What a T9SS C-terminal target domain asks of a minibinder

One glutamine on this target draws attention first: it lies on a strand, and four residues of the starting binder reach it. The target is the T9SS C-terminal target domain-containing protein from Chryseotalea sanaruensis, and the binder is a 93-residue minibinder.

Target sequence: MTNARSLQITPDCDQFNVKVTVDQNNKVVLEVTGLKGKQLLHLVGNKGFAKQNISEEELNNLGKGSYVLIVIDQKGSENFCQKHVDFTIN
Starting design: PSIEEIAEELIKLIKELDEAVEKYGSDSKEAEEAQEKLFKAIEEIVKEPESIGDEIMRELKREIRKRGLILQNVPLVIYVYHRMRRERNAALQ

Computed backbone of the complex, before any changes:
Amino acid sequence: MTNARSLQITPDCDQFNVKVTVDQNNKVVLEVTGLKGKQLLHLVGNKGFAKQNISEEELNNLGKGSYVLIVIDQKGSENFCQKHVDFTIN
Amino acid sequence: PSIEEIAEELIKLIKELDEAVEKYGSDSKEAEEAQEKLFKAIEEIVKEPESIGDEIMRELKREIRKRGLILQNVPLVIYVYHRMRRERNAALQ
């Protein structure tokens, strides 16, 4: 379960949508709609692994593992939306 | 320490991580060290009863709103807290 709604300051996060797909060549495709502010990407893996401000290019250089991409729409200091998407690199 | 003191420590640690990433990059030793300190603090919070941990997260959000802070890693902290909480709860069953 994502925790995006508990972090909402405004009701508009329903328009913020994220889809991550991983193809058979382990290419990660990120699709984001409804972005109104600054897009931020954080990556979380197993056993305390995390990377901040990861780029889309970096998503395609990941080693094997299970990950969660945290995709953020940062609209202001207290005004942000976030979505969490699980994916695996085999 | 009180709920307010723990939330203040989290703000300090999040600021240190944001600054380390900005200044040295996310792959830097400085960012890794700041992240480790932050995640250890979250681990200690998860050892408290869930109501206390949840209250700390609410206080964190209240303070960042009150001060108008822009902290890029607040969403990471909230995510990691809830993930560690879920993992601990599953292990206790």

That glutamine is the target's Q52. Binder residues L17 and V21 (helix 1), S26 (a loop) and Q35 (helix 2) all meet it. Next to it, the target's K51 pairs with the binder's D27. Farther along, binder helix 4 lays Y79 over the target's V44, V68, I70 and H84. Nothing here was measured in a laboratory; the structures and the effects alike are a computer model's output. Each mutant is compared with the working design, the best one so far.

1. V21 (helix 1) rests on the target's Q52 and N53, and I70 (a loop) on its S77. Are V21H and I70H together expected to be affinity-enhancing or affinity-reducing? Expected to be strongly reducing, so the working design stands. The model settles on no reliable placement for either histidine. Perhaps a polar ring is a poor stand-in for an aliphatic side chain, though the pair cannot say which substitution matters more.

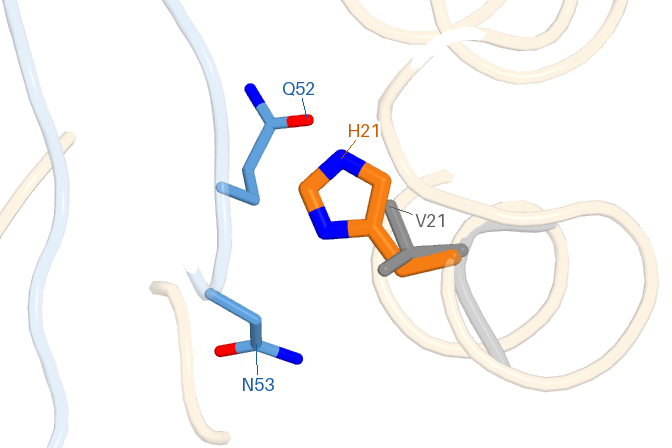
Close-up of V21H laid onto the earlier design's pose, with the old side chain gray, the new one orange and the target's Q52 and N53 blue. Only one of the repeated predictions is pictured each time, with dashes for its possible hydrogen bonds; the discussion ignores those that don't recur across predictions.

2. The side chain of S26, in the loop after helix 1, hydrogen-bonds to the backbone of the target's Q52; R86, in helix 4, has no steady contact. Is predicted binding preserved, improved or reduced following S26K and R86L? Reduced, and neither is kept. K26 forms a salt bridge with the target's E58 and leans on N53 and I54, while L86 still touches nothing steadily. The new charge pair may not repay the lost contacts with Q52, some of them V21's.

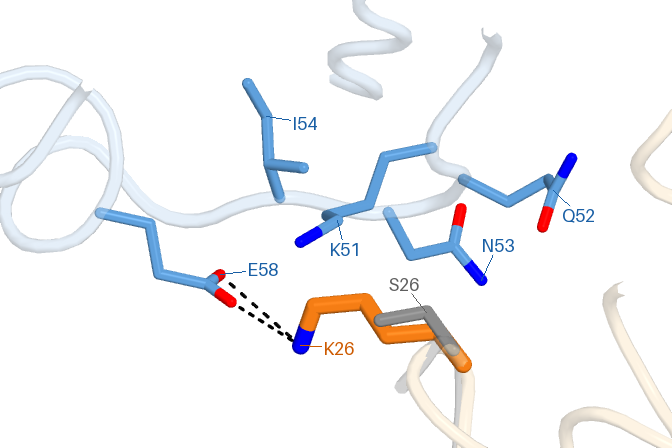
Close-up of S26K with the target's K51, Q52, N53, I54 and E58.

3. Now a gentler change at V21, the neighbor of Q52 and N53, joined by one at I64 in helix 3, which has no steady contact here. Are V21I and I64V deleterious to the predicted binding? Yes, severely, and the working design is unchanged. Neither new side chain gets a dependable position. Isoleucine is larger than valine and may crowd the spot, but the two substitutions are not separated.

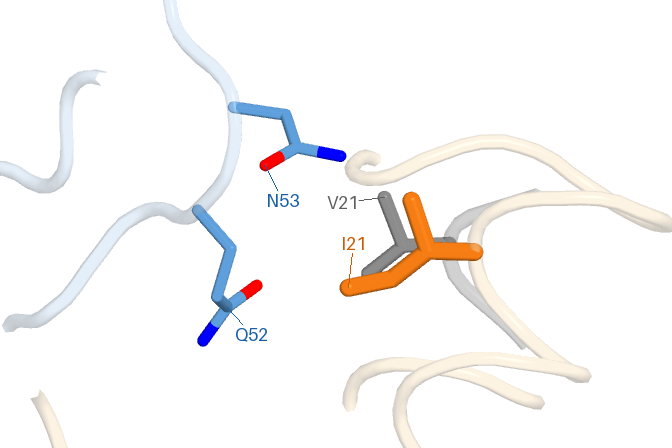
Close-up of V21I with the target's Q52 and N53.

4. K61, in helix 3, makes no steady contact with the target. If K61T went into the binder, would the modelled complex be more or less stable? Less stable, so K61 stays. T61 has no steady contact either, and N73 elsewhere loses its hydrogen bond to the target's H42. The substitution removes a positive charge, but the contacts do not show why that should matter.

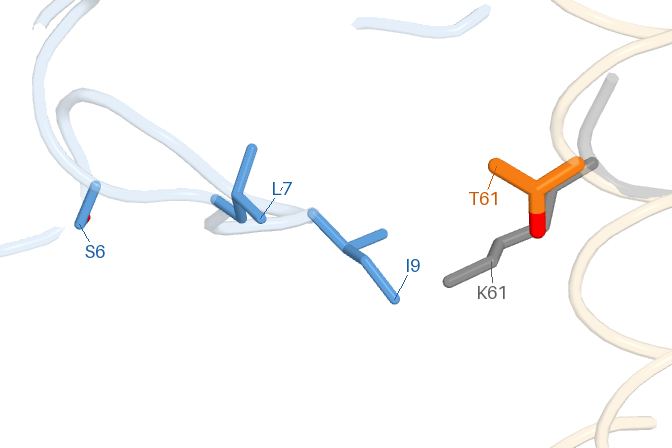
Close-up of K61T with the target's S6, L7 and I9.

5. L17 (helix 1) lies against the target's Q52. Q35 (helix 2) hydrogen-bonds to Q52 and to the backbone of G48, and covers A50. What, in short, is the expected effect of L17Q and Q35T on binding? They are expected to diminish it greatly, and both are dropped. Neither new residue is placed with confidence. Threonine is shorter than glutamine and may not reach as far, yet L17Q could be just as much to blame.

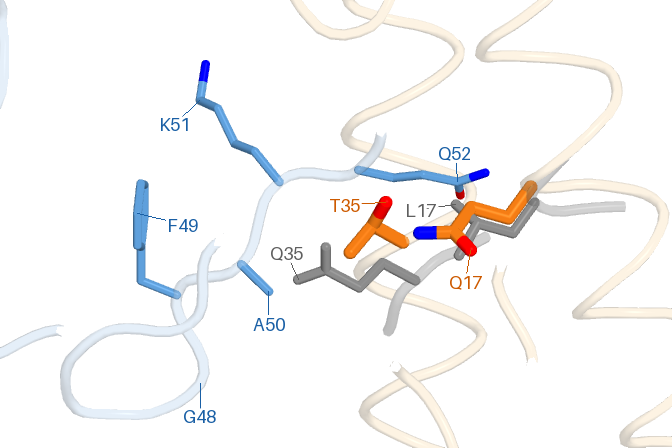
Close-up of Q35T and L17Q with the target's G48, F49, A50, K51 and Q52.

6. V21 is changed once more, this time with N73, a loop residue that hydrogen-bonds to the target's H42. Are V21L and N73Q expected to be affinity-enhancing or affinity-reducing? Strongly reducing, by prediction, and the working design holds. The model is unsure where L21 and Q73 go. Both are larger than the residues they replace, which may be a problem in a close fit; which one does the harm is unknown.

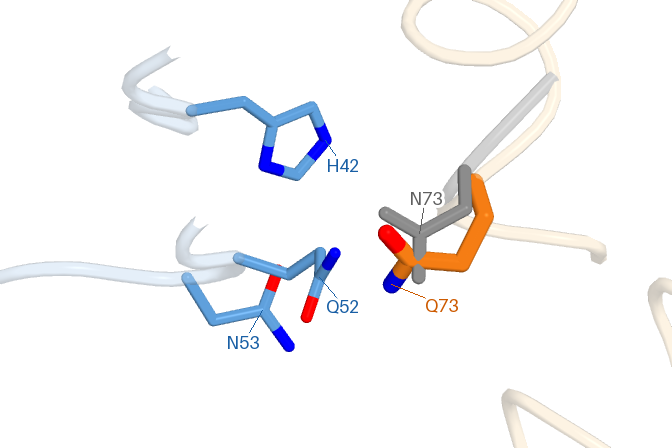
Close-up of N73Q with the target's H42, Q52 and N53.

7. E32, in helix 2, has no steady contact with the target. Is predicted binding preserved, improved or reduced following E32K? Improved, and K32 joins the working design. The lysine makes no steady contact either, so the interface does not explain the gain.

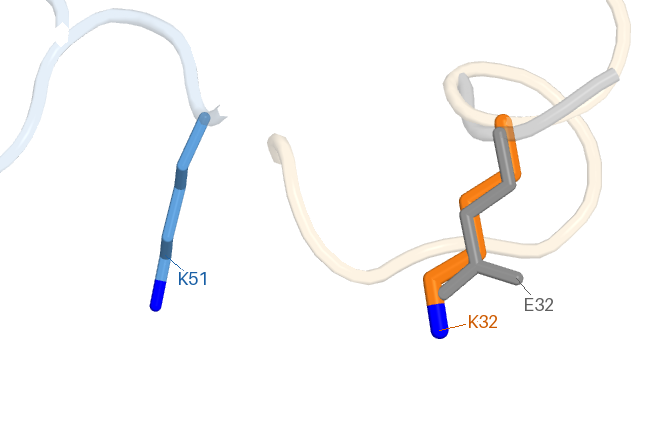
Close-up of E32K with the target's K51.

8. L76, in helix 4, lightly touches the target's H42, V44, Q52 and I70. Is L76M deleterious to the predicted binding? Yes, markedly, and leucine is retained. M76 sits more firmly on Q52 and I70, but I64, I70 and V74 of the binder lose contacts with the target's E78, Q74 and F80. Methionine's longer, unbranched shape may disturb the surrounding fit.

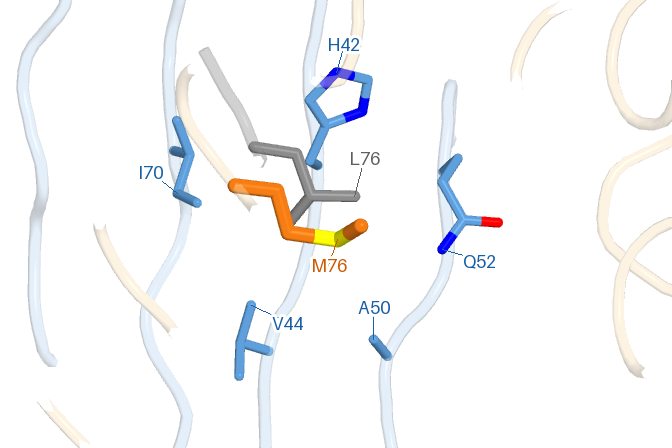
Close-up of L76M with the target's H42, V44, A50, Q52 and I70.

9. Two basic residues of helix 3 lie near the target's E78: K61 grazes it, while R65 rests on it and forms a salt bridge. If K61Y and R65I went into the binder, would the modelled complex be more or less stable? Far less stable, so neither is kept. Y61 only brushes I9, and I65 only brushes E78. Isoleucine cannot form R65's salt bridge, a likely part of the loss, though the two changes came together.

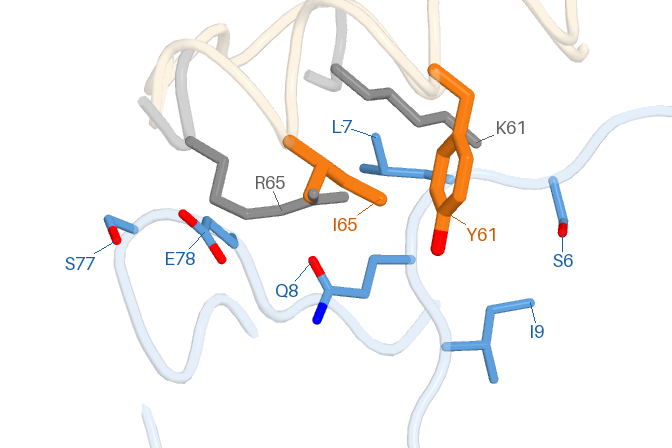
Close-up of K61Y and R65I with the target's S6, L7, Q8, I9, S77 and E78.

10. Q72, in the loop before helix 4, covers the target's L40, hydrogen-bonds to N53, and bonds through its own backbone to H42. E48, in another loop, has no steady contact. What is the expected effect of E48R and Q72E on binding? Expected to enhance it, and both are carried forward. E72 keeps those contacts and adds a salt bridge with the target's K38, while R48 still touches nothing steadily. The new charge pair is a plausible cause, but R48's share is unknown.

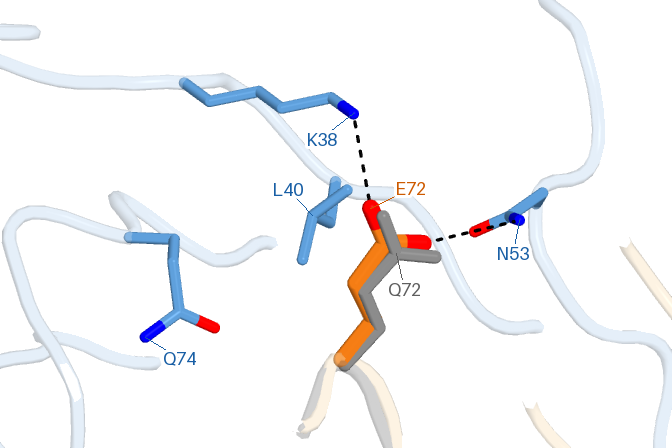
Close-up of Q72E with the target's K38, L40, N53 and Q74.

11. E55, in helix 3, lies away from the target. Is E55K expected to be affinity-enhancing or affinity-reducing? Expected to be neither, and it is not carried forward. K55 makes no steady contact, which fits a flat result, although Q35 regains its hydrogen bond to the backbone of the target's G48.

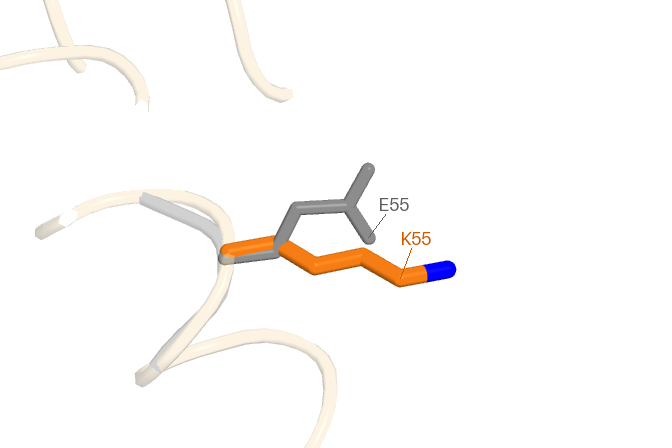
Close-up of E55K, the old binder laid onto the new pose, with no target residue close enough to be drawn.

12. Y79, in helix 4, covers the target's V44, V68, I70 and H84. Is predicted binding preserved, improved or reduced following Y79W? Greatly reduced, so tyrosine stays. W79 still covers V44, V68 and I70 but leaves H84. Tryptophan's bulkier ring system may suit this patch less well.

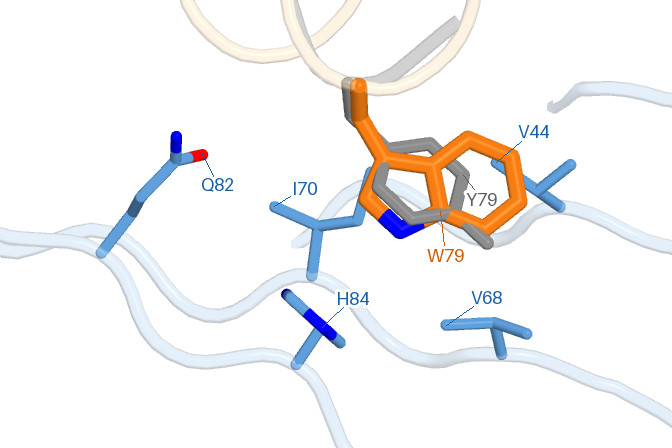
Close-up of Y79W with the target's V44, V68, I70, Q82 and H84.

13. I64, in helix 3, now rests on the target's S77 and E78. Is I64V, this time alone, deleterious to the predicted binding? Yes, plainly, and I64 is kept. V64 does no more than brush S77. Valine is smaller than isoleucine, which probably accounts for the thinner contact.

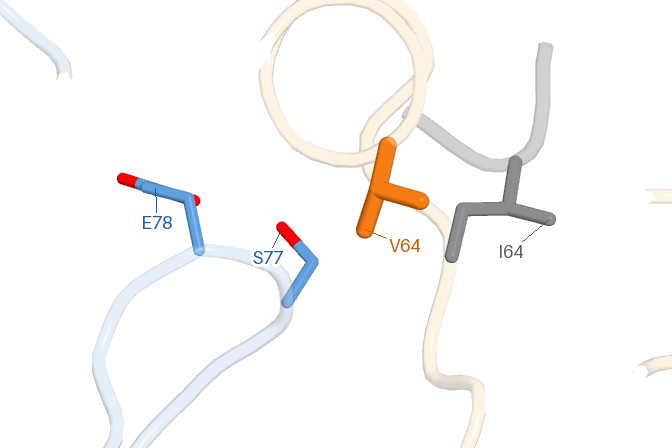
Close-up of I64V with the target's S77 and E78.

14. L71, in the loop before helix 4, grazes the target's Q74; beside it, E72 holds K38, L40, H42 and N53. If L71Q and E72F went into the binder, would the modelled complex be more or less stable? Much less stable, and both are set aside. The model gives no trustworthy position for either. Phenylalanine has no charge to offer K38, a likely cost, but L71Q may contribute too.

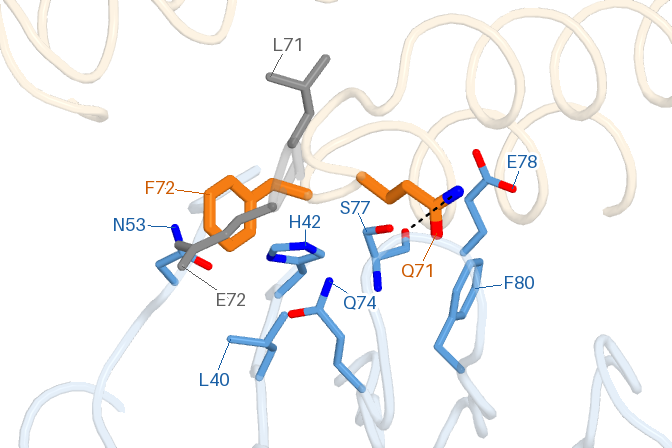
Close-up of E72F and L71Q with the target's L40, H42, N53, Q74, S77, E78 and F80.

15. The same E72, with its salt bridge to the target's K38, is now changed alone. What is the expected effect of E72Y on binding? Expected to diminish it greatly, so glutamate remains. Y72 only skims L40, H42 and Q74, and contacts from I70 and R83 disappear as well. Tyrosine, normally uncharged, cannot replace the salt bridge, which probably explains part of the drop.

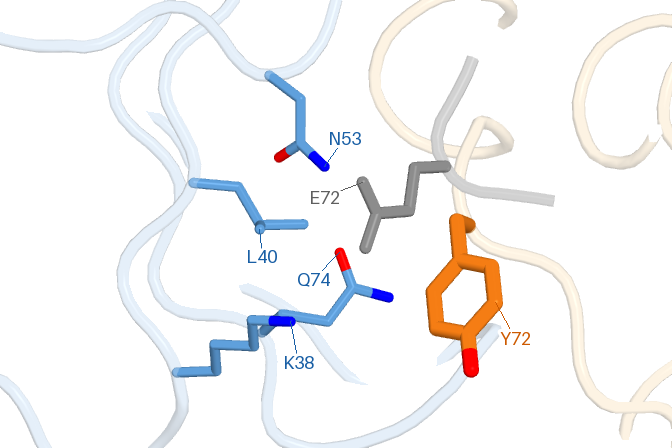
Close-up of E72Y with the target's K38, L40, N53 and Q74.

16. L17 leans on the target's Q52, and K61 brushes its E78. Are L17R and K61R expected to be affinity-enhancing or affinity-reducing? Strongly reducing, by prediction, and the working design is unchanged. Neither arginine is placed reliably. K61R keeps its positive charge, so the long, charged side chain at 17 may be the greater burden, but the pair does not prove it.

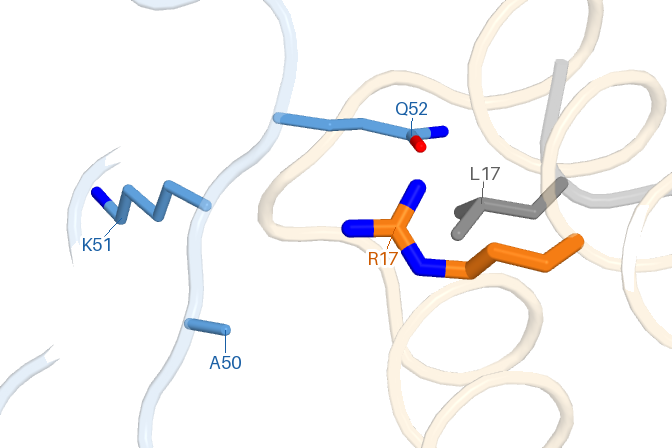
Close-up of L17R with the target's A50, K51 and Q52.

17. E55K returns, now with I78E; I78, in helix 4, rests on the target's F80. Is predicted binding preserved, improved or reduced following this pair? Improved, and both enter the working design. The binder's new E78 only grazes F80 and Q82, and K55 touches nothing steadily. Elsewhere, K61 gains a salt bridge with the target's own E78, and V21 settles on N53. E55K alone was neutral, so I78E, or the combination, probably matters more; the new salt bridge may help.

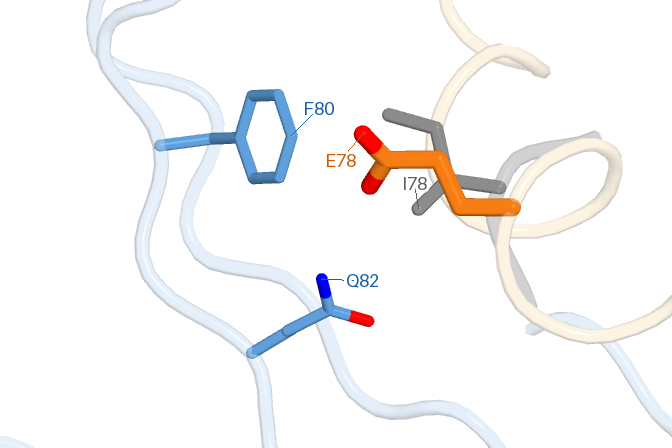
Close-up of I78E with the target's F80 and Q82.

18. L69, in the loop before helix 4, bonds through its backbone to the target's S77, and Y79 covers V44, V68, I70 and H84. Are L69N and Y79T deleterious to the predicted binding? Yes, severely, and neither is kept. N69 merely grazes S77, and T79 loses H84. Some contacts appear elsewhere while others vanish. Threonine lacks tyrosine's broad aromatic ring, a probable handicap, though L69N clouds the reading.

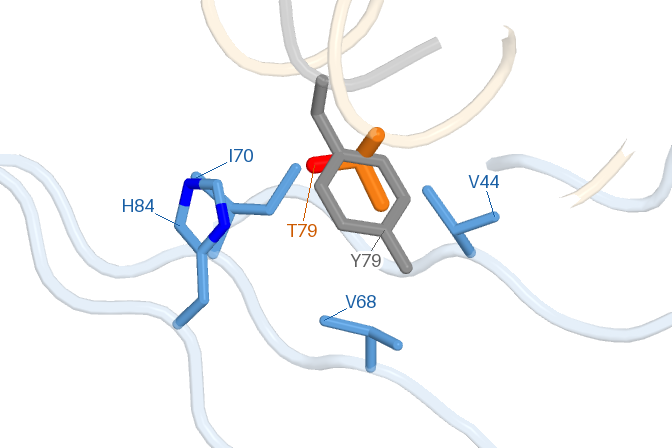
Close-up of Y79T with the target's V44, V68, I70 and H84.

19. Y79 still covers the same four target residues, and the working design around it has changed since tryptophan was last tried. If Y79W went in now, would the modelled complex be more or less stable? Less stable, so Y79 stays. W79 touches all four, H84 included, and N73 gains a contact with Q52. Losing H84 therefore cannot be the whole story; tryptophan's greater bulk remains a possible reason.

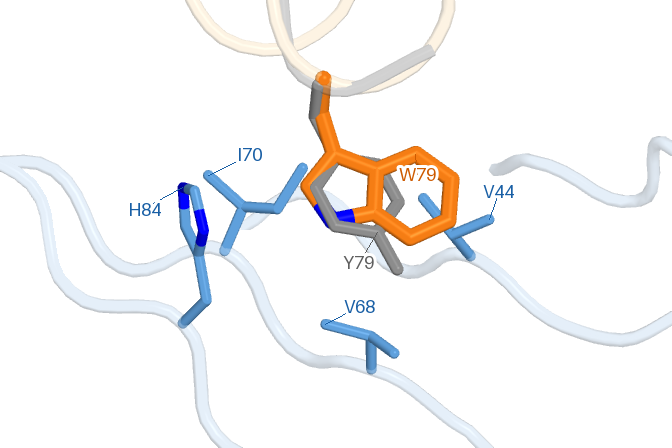
Close-up of Y79W with the target's V44, V68, I70 and H84.

The best design is thus the start plus E32K, E48R, E55K, Q72E and I78E, and it is predicted to bind far better than the start.

Final design: PSIEEIAEELIKLIKELDEAVEKYGSDSKEAKEAQEKLFKAIEEIVKRPESIGDKIMRELKREIRKRGLILENVPLVEYVYHRMRRERNAALQ

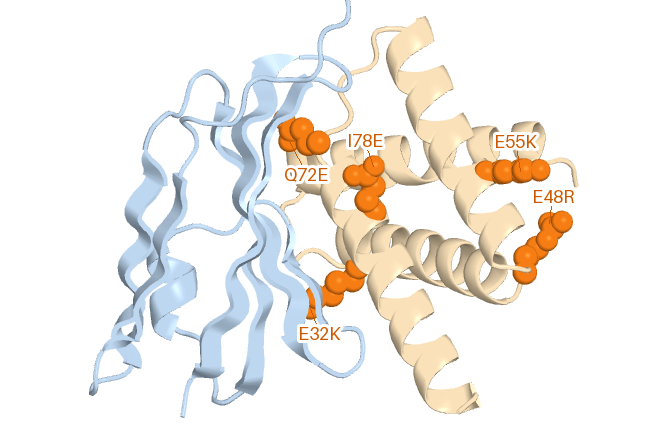
The whole final complex, with the target pale blue, the binder pale orange and the side chains that differ from the start as orange spheres.

What, then, does this target want from a binder? The predictions favor an acidic residue at position 72, facing the target's K38; both aromatic replacements fare far worse, one of them tested alone. They favor tyrosine at 79, over V44, V68, I70 and H84: tryptophan loses twice, and threonine loses in a pair. Isoleucine at 64 and leucine at 76 each do better than the one close relative tried alone.

Near the target's E78, positive charge looks useful. K61T is worse by itself, and the final model pairs K61 with that glutamate; the evidence for R65 comes only from a double mutant. Around Q52, the predictions favor keeping leucine at 17, valine at 21 and a small serine at 26, with Q35 alongside, but every test there changed two residues at once.

What to avoid is swapping a well-seated side chain for a bulkier one, or giving up a charge that already has a partner. A new contact is no guarantee of a gain, as S26K and L76M show. Nor is a lack of contact proof that a position is idle: E32K is predicted to help without touching the target steadily, for reasons the interface leaves open.